# Side-chain recognition between a minibinder and a Pseudomonas HD domain-containing protein

The target is an HD domain-containing protein from Pseudomonas.

Target sequence: MQRSKDAYGTGNLFIAFAQAVAAYNRGEQNLAQAMGTAALVMENGGDEEQVIAALLLGHVHGHQPTHVSRIHRQFGGRVLRIVLECGLLMPKQGYLEPVDSGLLMDHLAEMQHDSLLVSVCSAIDGANRLLRALHAGDARYRSAHHRLTAVSYYESLIWGFSKYPLIPYKALKDVVTRVMLKAG

Starting minibinder: MIRYRKRLPDGRPPTPADRGAALRALARLFERVTTARGEQAVIAAVARFFRAIVRGEVPEEIDEDEFLRL

Folding the sequences together gives this model.
Amino acid sequence: MQRSKDAYGTGNLFIAFAQAVAAYNRGEQNLAQAMGTAALVMENGGDEEQVIAALLLGHVHGHQPTHVSRIHRQFGGRVLRIVLECGLLMPKQGYLEPVDSGLLMDHLAEMQHDSLLVSVCSAIDGANRLLRALHAGDARYRSAHHRLTAVSYYESLIWGFSKYPLIPYKALKDVVTRVMLKAG
Amino acid sequence: MIRYRKRLPDGRPPTPADRGAALRALARLFERVTTARGEQAVIAAVARFFRAIVRGEVPEEIDEDEFLRL
Repeated sequence: MQRSKDAYGTGNLFIAFAQAVAAYNRGEQNLAQAMGTAALVMENGGDEEQVIAALLLGHVHGHQPTHVSRIHRQFGGRVLRIVLECGLLMPKQGYLEPVDSGLLMDHLAEMQHDSLLVSVCSAIDGANRLLRALHAGDARYRSAHHRLTAVSYYESLIWGFSKYPLIPYKALKDVVTRVMLKAG
Repeated sequence: MIRYRKRLPDGRPPTPADRGAALRALARLFERVTTARGEQAVIAAVARFFRAIVRGEVPEEIDEDEFLRL
């Protein structure tokens, strides 16, 4: 029976989901965002550990020691590494800020390919969420300054991700193009 | 009642990409419902859907009104 390459185990994935729910209940993570990112990782050929990491990205913002230790013990070093590497790129608050190009390149250069895939999927999910918020007339984006700042953030990510041709940065570019049309 | 399938309409079993697409639809539904309804019953329903999806069973159709009545 050859199922290890294309199969997801239900136990570890459900444990990760339960932890994402717990973080959501504590106000520490957006569960829809966690599921959306995980879904994109599945759609783009990610393995089980990458999907688990996608569910947990919000858990280590700020590198809280108890969350780091729990993830390592429960899911292993690869999952933890992916979560930590991707966490360096995640927005801290609900607002996006311009990205320093040098810092962005330094962060991306430290990421292995498996982390780059999860990161770009997180960005695609975020861009789609931004597009939906703009479409709905969300008050957060009533200000042209906020809309342009958000576009600039994603343009910086596209520029950085474009240096890594084996990840789906073009999917991100396609979504952000639609964001630009709606934001302007 | 939400129904699950072990096979897509064309008779093939779901791939990881098919499961991903189902999970993405679930995430969208959860986001819409949580802006309208109480969260804990909705989370319990989402957990059942998530478990099915990772086992390779995709929902045949997600009825938003039935989901909201949880």

All structures and binding effects here are model predictions, and experiments might show otherwise.

## The face of the binder's first helix

Round 1 makes the swap Ala27His in the binder's first helix, where alanine rests against target Met35. The mutant should bind far less avidly than the starting design, which serves as the reference. No reliable complex emerges, possibly because the ring needs more room than this site offers.

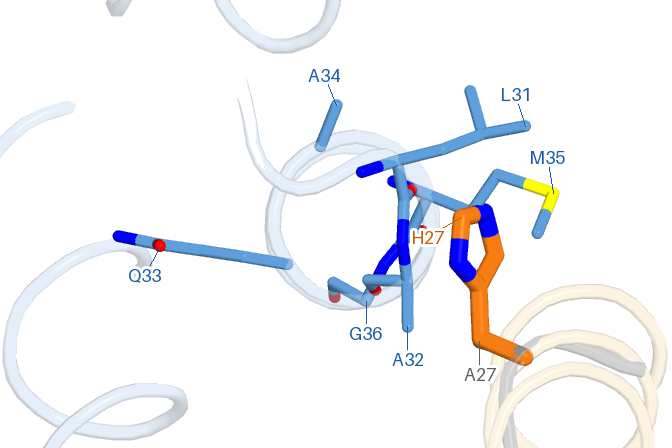
Ala27His overlaid on the earlier pose near target Ala32, Met35 and Gly36, with the old side chain gray, the new one orange and target residues blue. The close-ups each come from a single predicted structure, whose polar contacts are dashed; the discussion ignores those that don't recur across predictions.

Round 2 tests Arg28Glu, replacing an arginine that lies against the like-charged target Arg132. The predicted verdict is essentially no change. Glutamate forms a salt bridge with Arg132, but solvent exposure may make the pairing worth little. The reference keeps arginine.

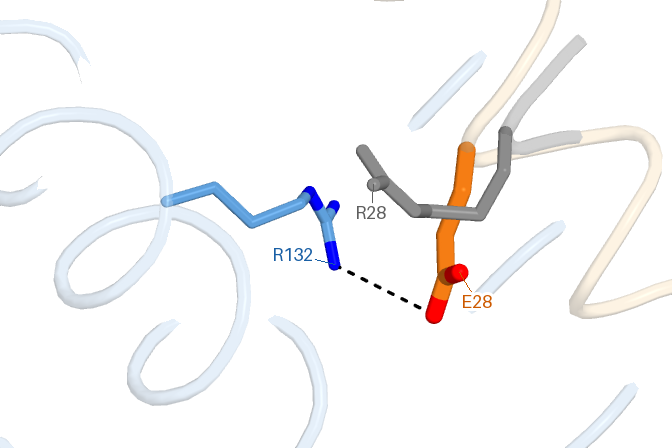
Arg28Glu beside target Arg132.

Round 3 introduces Gly20Trp where the binder just grazes target Ala39, Met42 and Glu43. The computed effect on binding is a large reduction. The variant has no dependable placement, suggesting that the helix passes too close to the target to admit an indole ring.

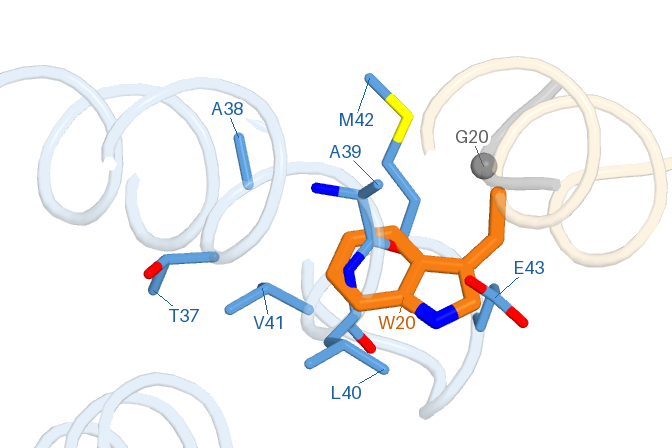
Gly20Trp overlaid on the earlier pose near target Ala39, Met42 and Glu43.

Round 4 applies Leu23Arg to a leucine nestled among target Met35, Ala38, Ala39 and Met42. The forecast for binding is strongly unfavorable. No convincing arrangement is found, probably because this nonpolar patch cannot compensate for burying a charge.

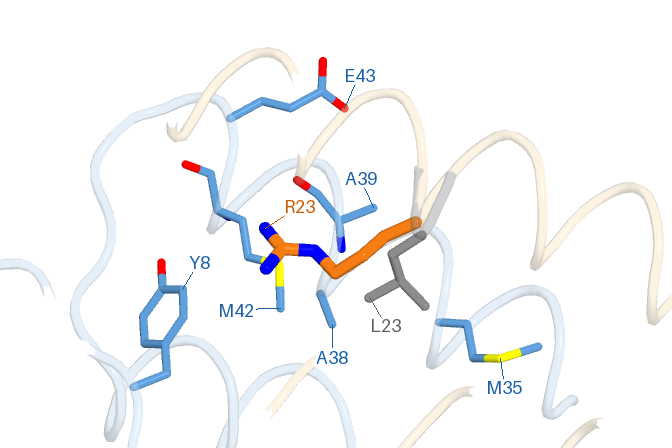
Leu23Arg overlaid on the earlier pose near target Met35, Ala38, Ala39 and Met42.

Round 5 tries Ala27Leu, again at the contact with target Met35. This mutant should bind much less avidly than the reference, and its position on the target is uncertain. Since leucine and histidine differ in chemistry yet fare alike, bulk is the likely problem. The starting design remains the reference.

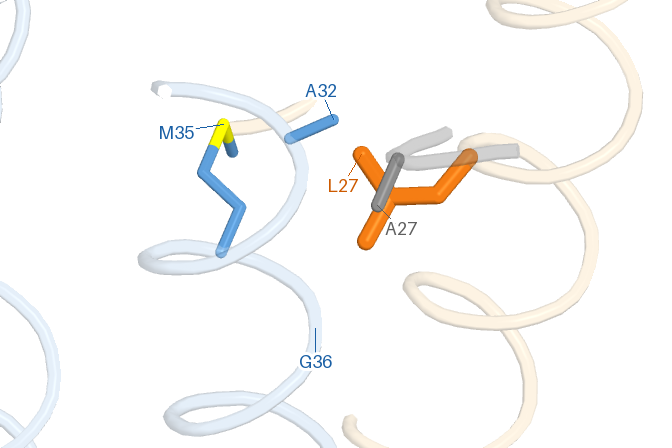
Ala27Leu with target Ala32, Met35 and Gly36.

## The target's N-terminal region and neighboring helix

Round 6 makes Val54Ile in the binder's second helix, where valine touches target Thr10 and Leu13. With this swap, modelled binding stays about the same. Isoleucine retains Leu13, but both it and binder Arg55 lose contact with Thr10. Extra hydrocarbon seems to buy nothing here, and valine stays.

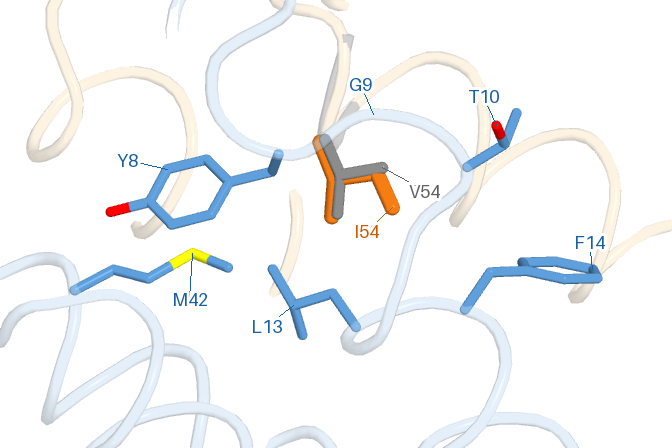
Val54Ile with target Thr10, Leu13 and Phe14.

Round 7 tests Pro16Arg at the start of the first helix, where proline leans on target Tyr8. The predicted effect on binding is an improvement. Arginine lies along target Asp6 and Tyr8 and hydrogen-bonds to the backbone of Lys5, Gly45 and Gly46, while binder Arg19 gains a hydrogen bond to the Asp6 backbone. A long side chain tipped with hydrogen-bond donors plausibly suits the carbonyl oxygens available here. This variant becomes the reference.

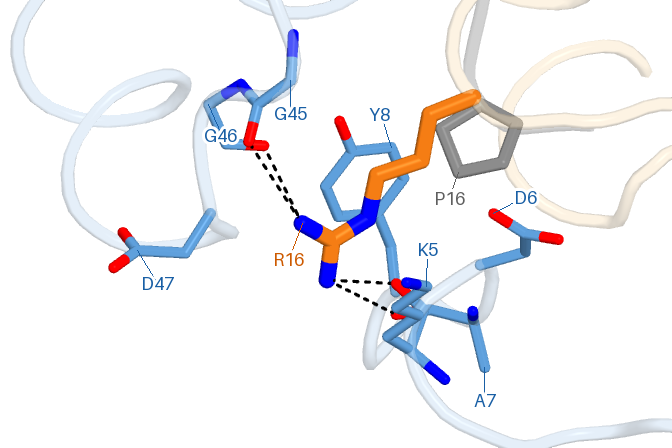
Pro16Arg among target Lys5, Asp6, Tyr8, Gly45 and Gly46.

Round 8 introduces Ala47Gln in the second helix, at an alanine that meets target Phe17. The outlook for binding is favorable. Glutamine reaches target Val21 as well as Phe17, and binder Phe50 shifts from target Phe14 toward Leu13. The longer side chain probably covers more nonpolar surface while its amide can stay hydrated. Gln47 joins Arg16 in the reference.

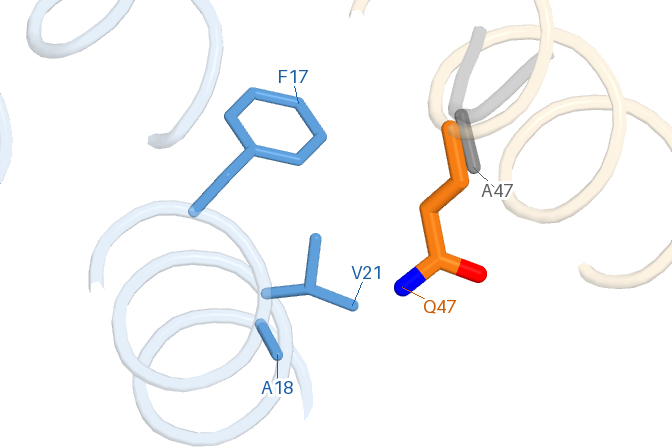
Ala47Gln with target Phe17, Ala18 and Val21.

Round 9 is the reversal Arg16Pro, removing an arginine that touches target Asp6, Tyr8 and Gly45 and bonds to the backbone of Gly45 and Gly46. The mutant should bind less avidly than the reference. Proline retains only Tyr8, and binder Thr15, Arg19 and Phe50 also lose contacts. This supports the inferred value of the backbone hydrogen bonds, and Arg16 stays.

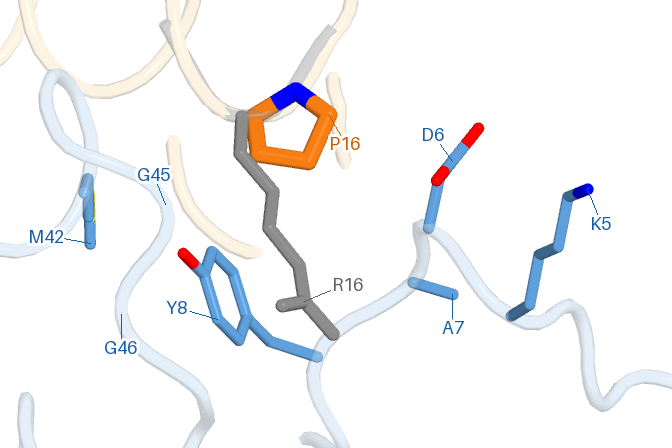
Arg16Pro with target Asp6, Tyr8, Gly45 and Gly46.

Round 10 applies Gln47Phe to the glutamine lying on target Phe17 and Val21. The predicted verdict is impaired binding. Phenylalanine keeps both partners and adds target Ala18, and binder Phe50 regains target Phe14, so the contacts do not explain the loss. A rigid ring may fit less comfortably than glutamine, which is retained.

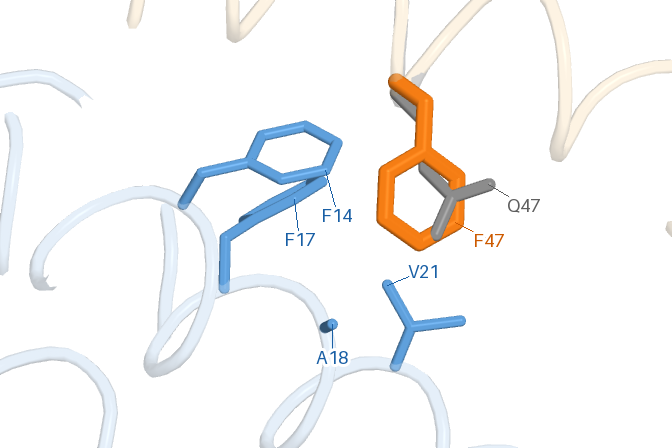
Gln47Phe with target Phe14, Phe17, Ala18 and Val21.

## Around target Ala32, Met35 and Ala39

Round 11 tests Phe30Arg in the first helix, where the ring sits among target Tyr24, Leu31, Ala32 and Met35. Judged against the reference, the computed effect is a steep reduction in binding. The complex cannot be placed reliably, as might follow from exchanging an aromatic anchor for a charge in hydrophobic surroundings.

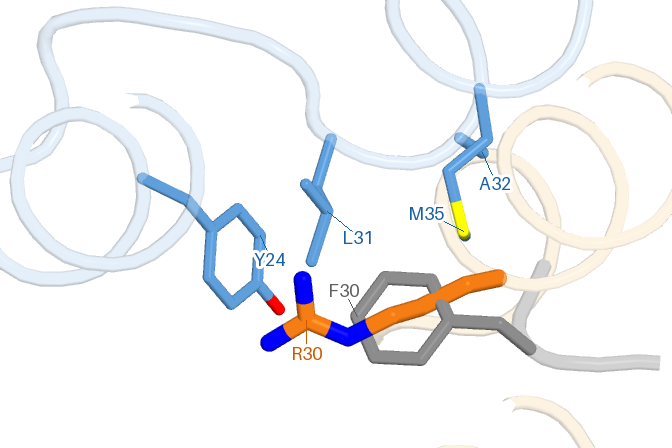
Phe30Arg overlaid on the earlier pose near target Tyr24, Leu31, Ala32 and Met35.

Round 12 makes Leu23Trp at the leucine cradled by target Met35, Ala38, Ala39 and Met42. The prediction is sharply unfavorable, with no well-defined binding mode. Taken with the arginine variant, this suggests that the site selects for leucine's size and shape as well as its nonpolar character.

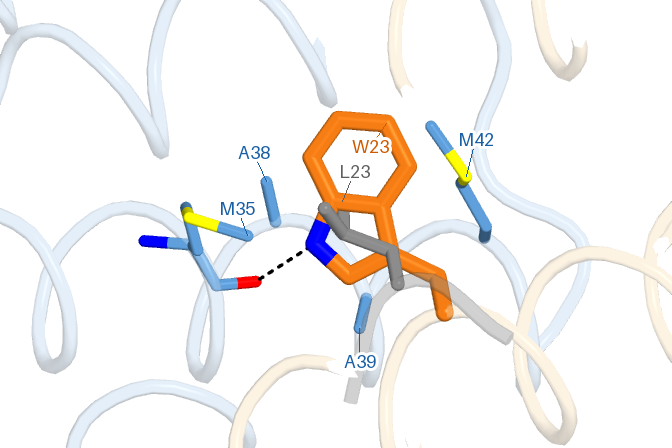
Leu23Trp with target Met35, Ala38, Ala39 and Met42.

Round 13 introduces Glu31Leu. The binder's glutamate touches target Ala32 and forms salt bridges with Arg129 and Arg132. The mutant should bind far less avidly than the reference. No trustworthy complex results, presumably because leucine leaves both arginines without their acidic partner. Charge pairing appears to matter much more here than at position 28.

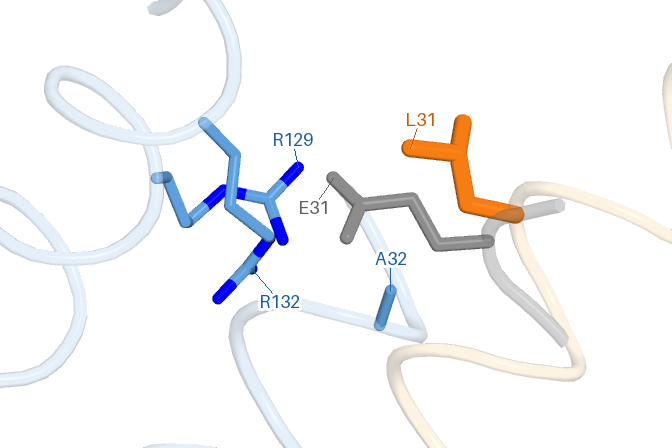
Glu31Leu overlaid on the earlier pose near target Ala32, Arg129 and Arg132.

Round 14 tries Ala27Thr at the alanine facing target Met35. If it is introduced, binding is expected to be about unchanged. Threonine touches target Ala32 as well as Met35, while binder Phe30 loses its Met35 contact. The site apparently admits modest growth, short of leucine or histidine. Alanine stays.

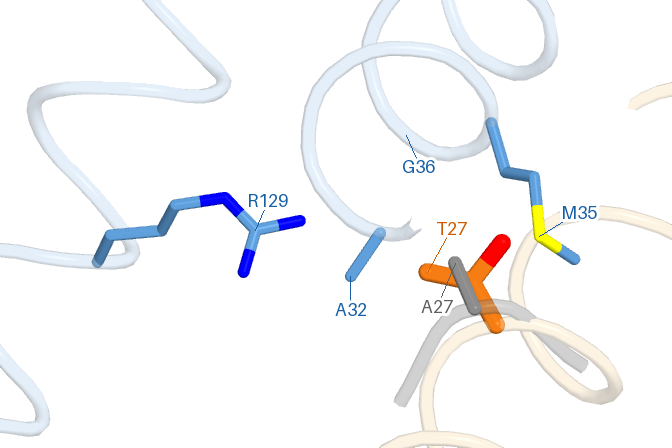
Ala27Thr with target Ala32, Met35 and Gly36.

Round 15 applies Gly20Ser to the glycine that skims target Ala39, Met42 and Glu43. The modelled effect is a large drop in binding, and the binder finds no secure placement. With both serine and tryptophan faring badly, glycine probably serves by letting the helices approach closely. The reference is unchanged.

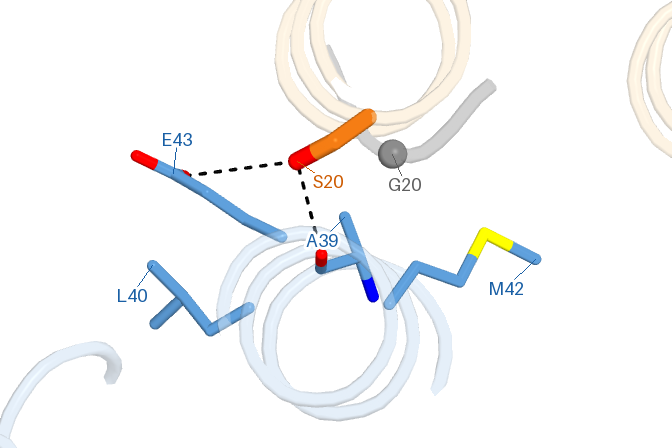
Gly20Ser with target Ala39, Leu40, Met42 and Glu43.

## The second helix and the binder's loop

Round 16 tests Val54Ser, at a valine that now contacts target Leu13 and Phe14. The forecast for binding is strongly favorable. Serine sits against target Gly9, and the interface rearranges. Binder Ile43 trades target Tyr24 for Leu31, binder Gln47 gains target Phe14, and binder Phe49 reaches target Met42. Meanwhile, binder Thr15 and Leu23 lose target Asp6 and Met35, respectively.

Since isoleucine made little difference, a smaller, polar residue may be what lets the helix settle beside the target's loop, although size and polarity are not tested separately. Ser54 enters the reference.

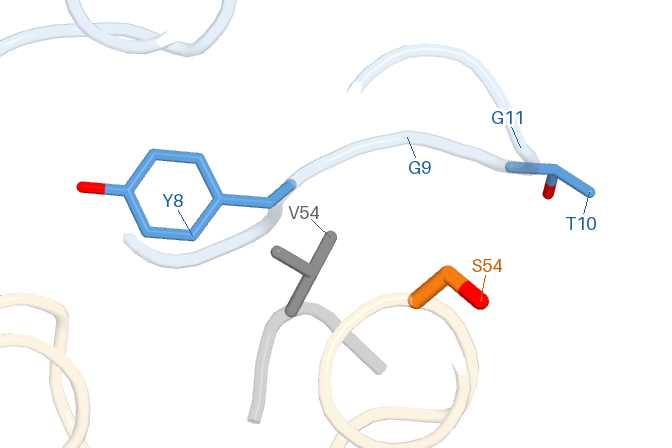
Val54Ser near target Tyr8, Gly9, Thr10 and Gly11, with the old binder overlaid on the new pose.

Round 17 makes Pro14Gly in the loop preceding the first helix, where proline only brushes target Asp6. The mutant should bind less avidly than the reference. Glycine brushes Asp6 just as lightly, but binder Arg16 loses target Asp47 and binder Phe49 loses target Met42. Proline may help indirectly by stiffening the loop, and it is kept.

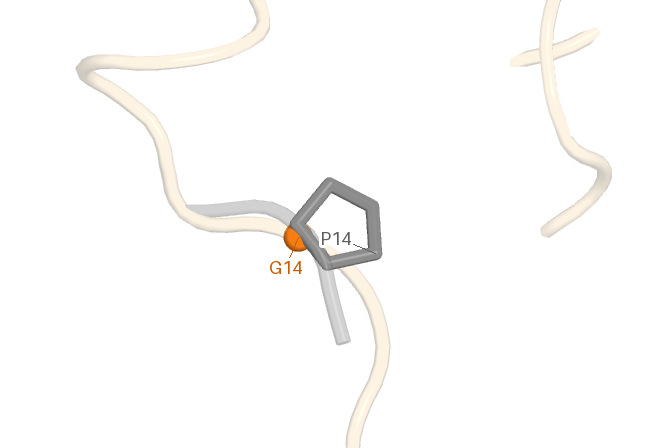
Close-up of Pro14Gly in the binder.

Round 18 introduces Ile43Leu in the second helix, where isoleucine contacts target Val21 and Leu31. The predicted verdict is no appreciable change. Leucine keeps Leu31 and gives up Val21, suggesting some tolerance for differently branched hydrocarbons. Isoleucine stays.

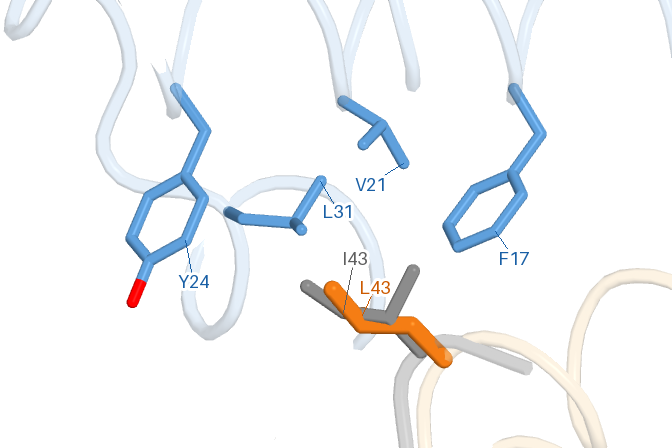
Ile43Leu with target Phe17, Val21, Tyr24 and Leu31.

## What the target asks of a binder

The best design carries Pro16Arg/Ala47Gln/Val54Ser. It is predicted to bind far better than the starting design, with a confidently modelled interface.

Final minibinder: MIRYRKRLPDGRPPTRADRGAALRALARLFERVTTARGEQAVIAAVQRFFRAISRGEVPEEIDEDEFLRL

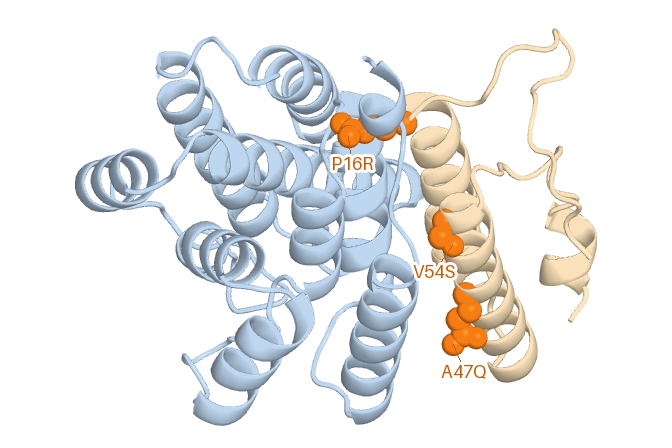
The whole final complex, with the target pale blue, the binder pale orange and side chains that differ from the start as orange spheres.

On the binder's first helix, the predictions favor a closely fitted nonpolar face: Leu23 against target Ala38, Ala39 and Met42, and Phe30 against target Tyr24, Leu31, Ala32 and Met35. They favor glycine at position 20 and a small residue, alanine or threonine, at 27. Polar anchors flank this face, with binder Arg16 bonding to the target's backbone and binder Glu31 pairing with target Arg129 and Arg132. Position 28 accepts either arginine or glutamate, and the preceding loop does better with Pro14 than with glycine.

On the second helix, they favor flexible glutamine at 47, small polar serine at 54, and isoleucine or leucine at 43. Binder Val46 and Phe50 cover target Phe17, and binder Glu39 hydrogen-bonds to target Tyr24, though these positions are untested.

The predictions argue against adding a side chain at binder position 20, bulk at 23 or 27, positive charge at 23 or 30, or phenylalanine at 47, and against removing the acid at 31.